Student: The target is a dinitrogenase iron-molybdenum cofactor biosynthesis domain-containing protein from Desulfosarcina, possibly just one domain of it.

Target sequence: MTKIAIPTFRKRVSPVFDTCKHMLVINCKNGSEVGRESIFLDNMTLNERCRIIENLGVTVIICGGISEAFGKILKCVKIELTNGIAGEVEDVLSAYLDGCLDTPKFYMPGFNPNGERK

Starting nanobody sequence: QVQLQESGGGLVQPGGSLRLSCAASGFTDIIASLRWYRQAPGEEREFVAFIRLKVDRTNYADSVKGRFTISRDNGKNTLYLQMNSLKPEDTAVYFCVARELYGARSWGQGTQVTVSS

Folding the sequences together gives this model.
């Protein structure tokens, strides 16, 4: 069982993780989604958000904008982090699962995929 | 750090089969996904096959669908590419690539596959 978290705004990936109000957690097993739940994050600090993510057993995060500070906090708990992503949640999730997420159609405006992403 | 070693390449006639292996070692618990790329002389690397390890989800390039199958050793960090119905255009160096938790990638050295009569 693998749990994937996607900060959301309506049906799209939220442009900002640090202050987003909603996060979708998708449960995956045997190549497929087997469940999902919506998590309300309003008024939570970055440390509280990390604690919830850890307590839920999330191991993958796909998000848009994220501060350097929050990214550092999340790295301490060995979460796979893919940031700089924009798009409809369902398209993004499918592309992640199939290894097709690293394409320009999913880049946030101004995102620069430096280093090992090429 | 993760280290990858490909094997199983060789010379085969059109219509034949090969099975490539990619053995992962080092800190393999940080591997999120594995892929095969290939590169023919004078061409850019092209995607061949992908597996999202923890979900066990696979994907293939259109040019190899139905002929190639990606799989993994049960309980081990060995990735396989079964290549059937090989064609001359499959001739290339095949690379195994691991993507780690924070987006870092590790490449193997490649294994040559040559399909000719």
């Amino acid at each position: 069982m693998t749990k994937i978290a996607i900060p959301t705004f309506r049906k799209r990936v939220s442009p900002v993780f640090d202050t987003c109000k909603h996060m979708l957690v998708i449960n995956c097993k045997n190549g497929s989604e087997v469940g999902r739940e919506s998590i309300f994050l309003d008024n939570m600090t970055l440390n509280e958000r990390c604690r919830i993510i850890e307590n839920l057993g999330v191991t993958v995060i796909i998000c848009g904008g994220i501060s350097e500070a929050f990214g550092k906090i999340l790295k301490c708990v060995k979460i796979e982090l893919t940031n700089g992503i924009a798009g409809e949640v369902e398209d993004v999730l499918s592309a992640y699962l199939d290894g097709c997420l690293d394409t320009p159609k999913f880049y946030m405006p101004g995102f620069n995929p430096n280093g090992e992403r090429k | 750090q993760v280290q990858l070693q490909e094997s199983g390449g060789g010379l085969v006639q059109p219509g034949g089969s090969l099975r490539l292996s990619c053995a992962a070692s080092g800190f393999t618990d940080i591997i999120a996904s594995l892929r095969w790329y290939r590169q023919a002389p004078g061409e850019e690397r092209e995607f061949v096959a992908f597996i999202r390890l923890k979900v066990d989800r696979t994907n293939y390039a259109d040019s190899v669908k139905g002929r190639f199958t990606i799989s993994r050793d049960n309980g081990k960090n060995t990735l396989y590419l079964q290549m059937n119905s090989l064609k001359p255009e499959d001739t290339a160096v095949y690379f195994c690539v691991a993507r780690e938790l924070y987006g870092a990638r590790s490449w193997g050295q490649g294994t040559q596959v040559t399909v000719s009569s």

Where is the site?

Tutor: It spans the target's strand residues Thr2 and Glu80, helical Lys75 and Tyr96 to Asp98, and nearby loops. The nanobody meets it mainly through CDR2 and CDR3. Numbering is sequential along each chain, not by an antibody scheme. Every structure and binding outcome here is computed, not measured.

Student: What does the first step, K54A with Y102W, do?

Tutor: By the model, the nanobody is far more likely to bind, so this becomes the baseline. In CDR2, Ala54 keeps lysine's backbone hydrogen bond to target Thr2 but loses the packing. In CDR3, Trp102 still lies against target Lys75, while its hydrogen bond goes to the backbone of Ile79 instead of Lys75. This step cannot divide the credit.

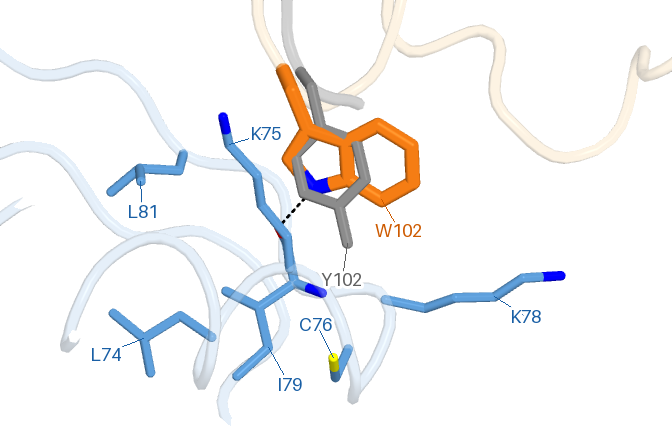
Y102W near target Lys75 and Ile79, with the old side chain gray, the new one orange and target residues blue. In every panel, a dashed line is a polar contact in that particular model; a bond that most other predictions lack is treated as absent in the text.

Student: What about W102T?

Tutor: Predicted binding is less likely, so tryptophan stays. Threonine makes no lasting target contact, and the nanobody's Leu101 loses its backbone hydrogen bond to target Leu81. The large ring may help steady that stretch of CDR3.

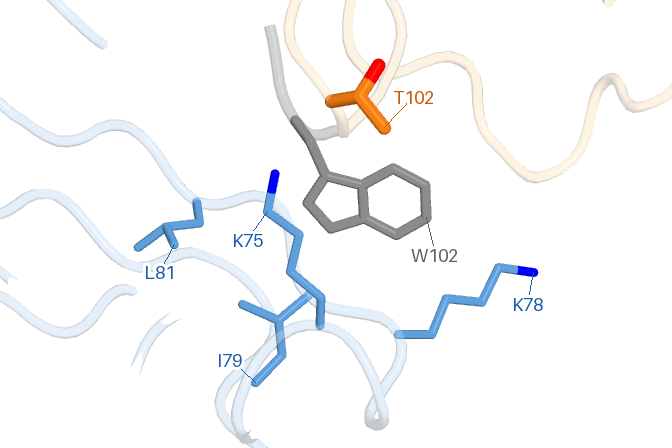
W102T beside target Lys75, Ile79 and Leu81.

Student: And A54I?

Tutor: The model finds it less likely to bind. Isoleucine keeps the backbone bond and adds packing against target Thr2 and Val60, but neighboring Val55 loses touch with target Leu97. The branched side chain may nudge CDR2 out of place.

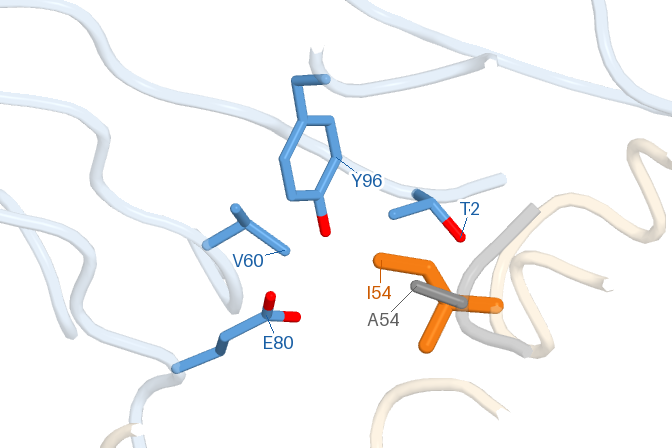
A54I with target Thr2, Val60 and Tyr96.

Student: How does R52Y fare?

Tutor: Binding becomes much less likely, by the model. Arg52 in CDR2 forms a salt bridge with target Glu80, rests against Tyr96 and hydrogen-bonds to its backbone. With tyrosine, no reliable complex emerges, perhaps because a rigid ring fits poorly there.

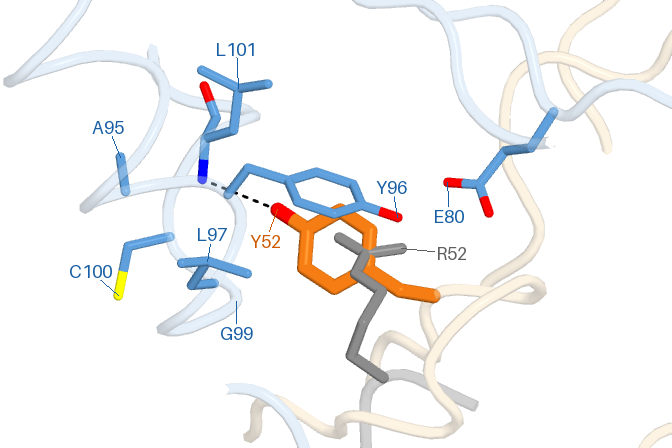
R52Y near target Glu80 and Tyr96.

Student: What if F50Q and R57W come together?

Tutor: The pair is far less likely to bind, in the prediction. In the baseline's CDR2, Phe50 covers target Asp98 and Gly99. Arg57 pairs with Asp98's charge, bonds to Gly31's backbone and lies against Gly31 and Leu97. The variant has no dependable placement, and either change could be responsible.

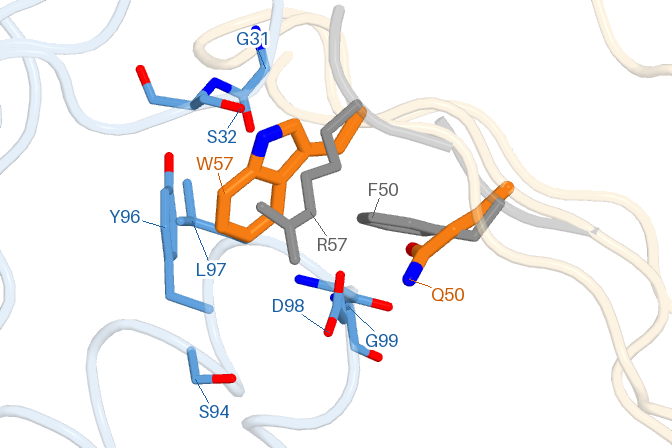
R57W and F50Q laid onto the earlier design's pose, near target Gly31, Leu97, Asp98 and Gly99.

Student: What comes of E100D?

Tutor: It is more likely to bind, by the model, and joins the baseline. Neither acid at this CDR3 position keeps contact with the target, so contacts don't explain the gain. The shorter side chain might suit the loop's shape.

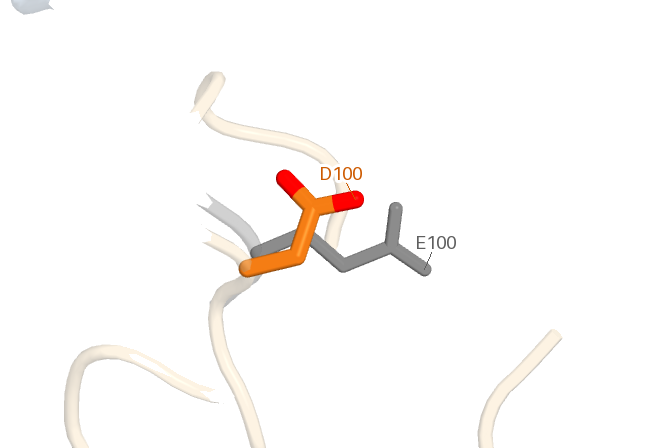
E100D, with no target residue close enough to be drawn.

Student: How about V55S with L101Y?

Tutor: The computed chance of binding falls sharply. The nanobody's Val55 nestles among target Thr2, Cys28, Gly31 and Leu97, with a backbone bond to Gly31. Its Leu101 lies against target Lys78 and Glu80 and bonds to Leu81's backbone. The variant's position is uncertain. Serine may offer too little nonpolar surface, or tyrosine too much bulk.

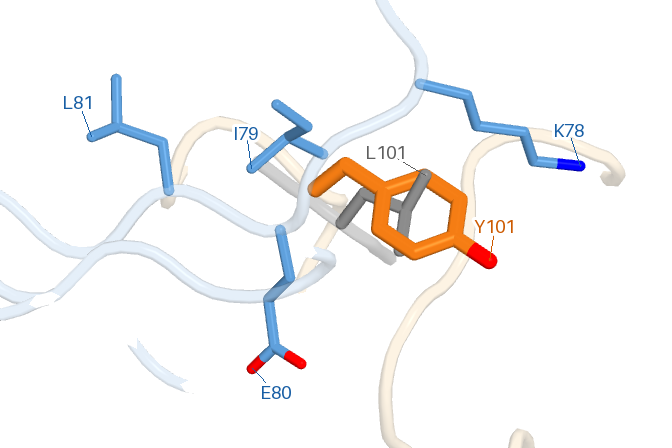
L101Y beside target Lys78, Glu80 and Leu81.

Student: What does W102Y give?

Tutor: A design less likely to bind, by the model. Tyrosine packs against target Lys75 but lacks the bond to Ile79, which tryptophan's ring NH seems well placed to donate. This reversal suggests tryptophan contributes to the first step's gain, though K54A's share stays unknown.

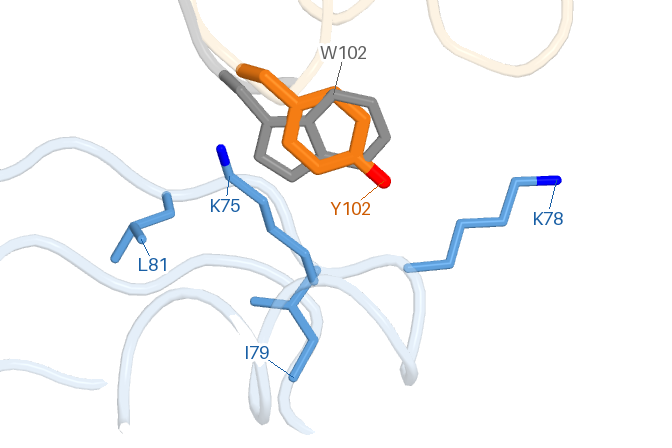
W102Y near target Lys75 and Ile79.

Student: And R52T with L101W?

Tutor: The model rates binding far less likely. It cannot place this variant with confidence, so Arg52's hold on target Glu80 and Tyr96 and Leu101's fit along Lys78 and Glu80 have no clear replacements. Tryptophan could crowd that strand, but threonine could equally be the cause.

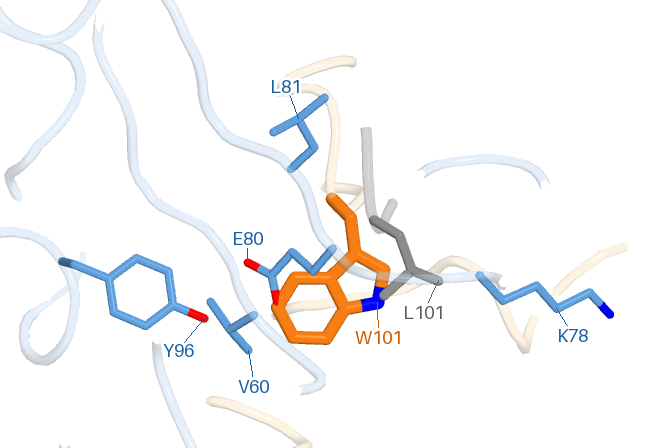
L101W laid onto the earlier design's pose, near target Lys78, Glu80 and Leu81.

Student: What happens with W102L?

Tutor: It comes out less likely to bind, by the model. Leucine still touches target Lys75, and the nanobody's Leu101 gains packing against Ile79. But leucine's side chain cannot hydrogen-bond to Ile79, and nonpolar contact alone apparently does not compensate.

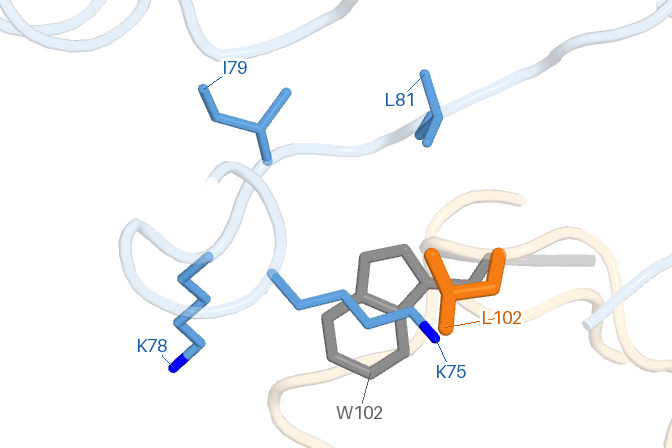
W102L with target Lys75 and Ile79.

Student: What about A54T?

Tutor: Here the model makes binding less likely. Threonine keeps the backbone bond to target Thr2 and adds a hydrogen bond to Tyr96, so the contacts don't explain the decline. Like isoleucine, it branches close to the backbone, which this turn may tolerate poorly.

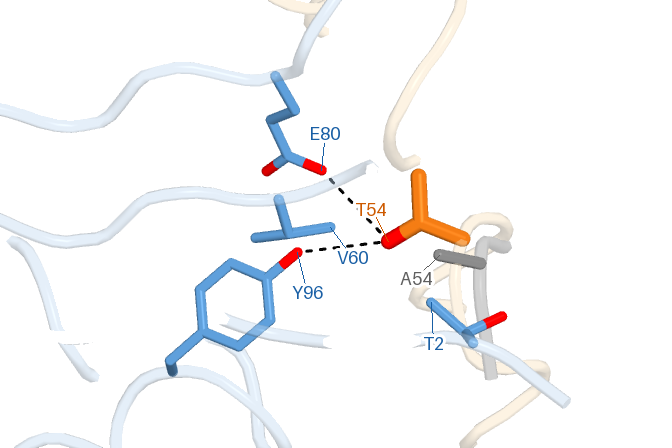
A54T near target Thr2 and Tyr96.

Student: How do L101E and G103N fare together?

Tutor: They leave the nanobody much less likely to bind, by the model, and it shifts on the target. Glu101 touches target Glu80, like charge against like, but loses Leu101's contacts with Lys78 and Leu81. Gly103 has no steady contact, while Asn103 only grazes target Asp102, Phe111 and Pro113.

Elsewhere, the nanobody's Asp29 loses its salt bridge to Lys78, Asn59 its packing on Asp98, and Trp102 its bond to Ile79. Repulsion or lost glycine flexibility could be behind this.

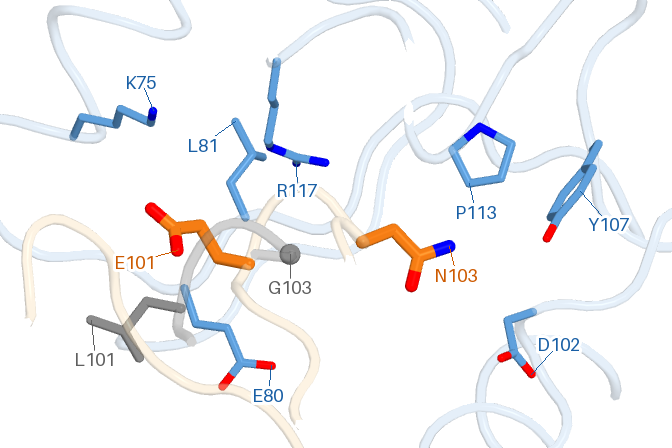
L101E and G103N with target Glu80, Leu81, Asp102 and Pro113.

Student: What does R57Q do?

Tutor: Predicted binding is far less likely, and no trustworthy complex forms. Glutamine can donate hydrogen bonds, but it is shorter and neutral, so it probably cannot both reach target Gly31 and replace the salt bridge to Asp98.

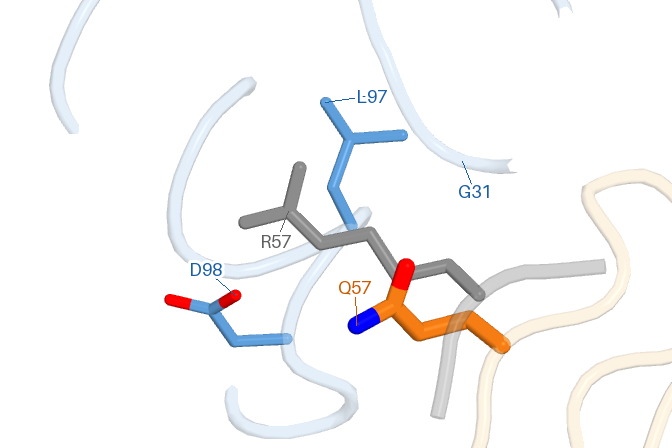
R57Q near target Gly31, Leu97 and Asp98.

Student: And R57F with A104D?

Tutor: By the model, these make binding much less likely, with the nanobody's placement unresolved. Phenylalanine offers neither Arg57's charge for target Asp98 nor its hydrogen bond to Gly31. Ala104 in CDR3 has no steady target contact, though aspartate there could still contribute to the drop.

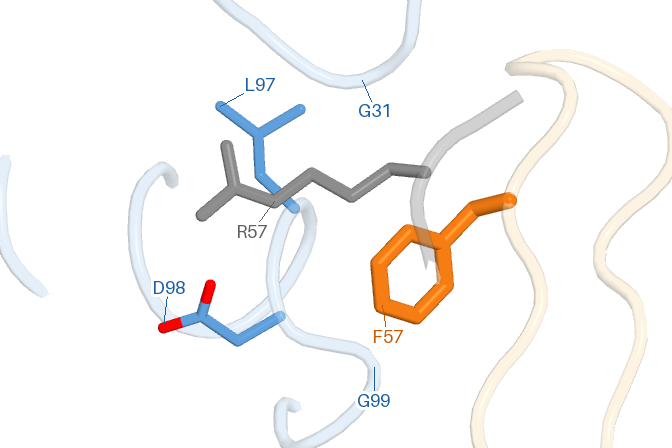
R57F beside target Gly31, Leu97 and Asp98.

Student: What is the outcome for R52N?

Tutor: The nanobody is more likely to bind, by the model, and the baseline takes on Asn52. It keeps the packing and backbone hydrogen bond with target Tyr96 while giving up the Glu80 salt bridge. That bridge thus looks dispensable, and a compact amide may serve Tyr96 with less flexibility to restrain than arginine.

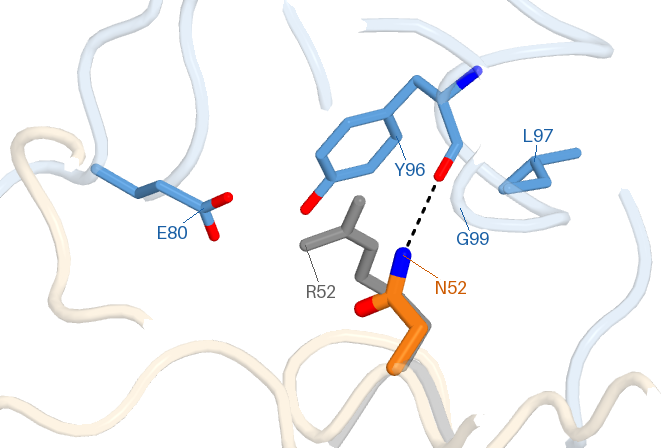
R52N near target Glu80 and Tyr96.

Student: What about R57Q on this baseline?

Tutor: It is again far less likely to bind, by the model, with no convincing placement. Even with Asn52 present, Arg57's reach across target Gly31, Leu97 and Asp98 appears hard to replace.

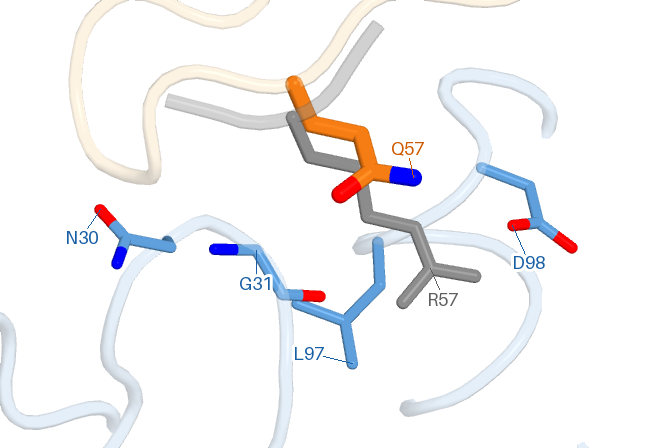
R57Q with target Gly31, Leu97 and Asp98.

Student: Which design is best overall?

Tutor: The one carrying R52N, K54A, E100D and Y102W. By the model, it is far more likely to bind than the start, and its interface is confidently predicted.

Final sequence: QVQLQESGGGLVQPGGSLRLSCAASGFTDIIASLRWYRQAPGEEREFVAFINLAVDRTNYADSVKGRFTISRDNGKNTLYLQMNSLKPEDTAVYFCVARDLWGARSWGQGTQVTVSS

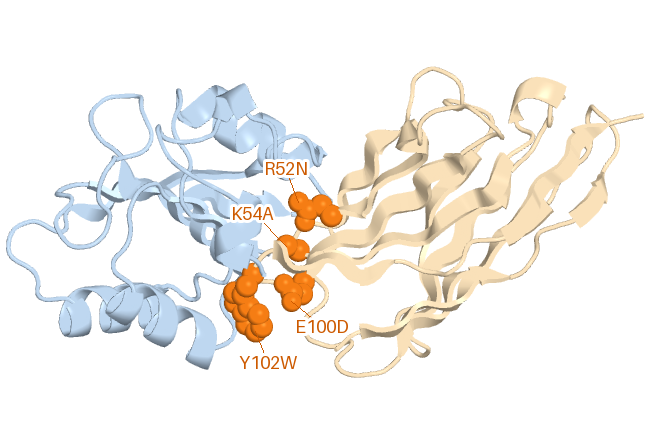
The final complex, with the target pale blue, the nanobody pale orange and side chains that differ from the start as orange spheres.

Student: So what does this target want from a binder?

Tutor: In CDR2, the predictions favor arginine at 57, spanning target Gly31, Leu97 and Asp98, a compact amide at 52 for Tyr96, and small alanine at 54 beside Thr2. In CDR3, they favor tryptophan at 102, packing against target Lys75 and bonding to Ile79, and aspartate over glutamate at 100.

The nanobody's nonpolar Phe50, Val55 and Leu101 also look worth keeping, though each is changed only in a pair. Its Asp29, Ala32, Arg35, Asn59 and Arg105 complete the interface but go untested.

The predictions argue against removing Arg57, placing tyrosine at 52, branching at 54 or shrinking 102. An added contact does not by itself make modelled binding more likely.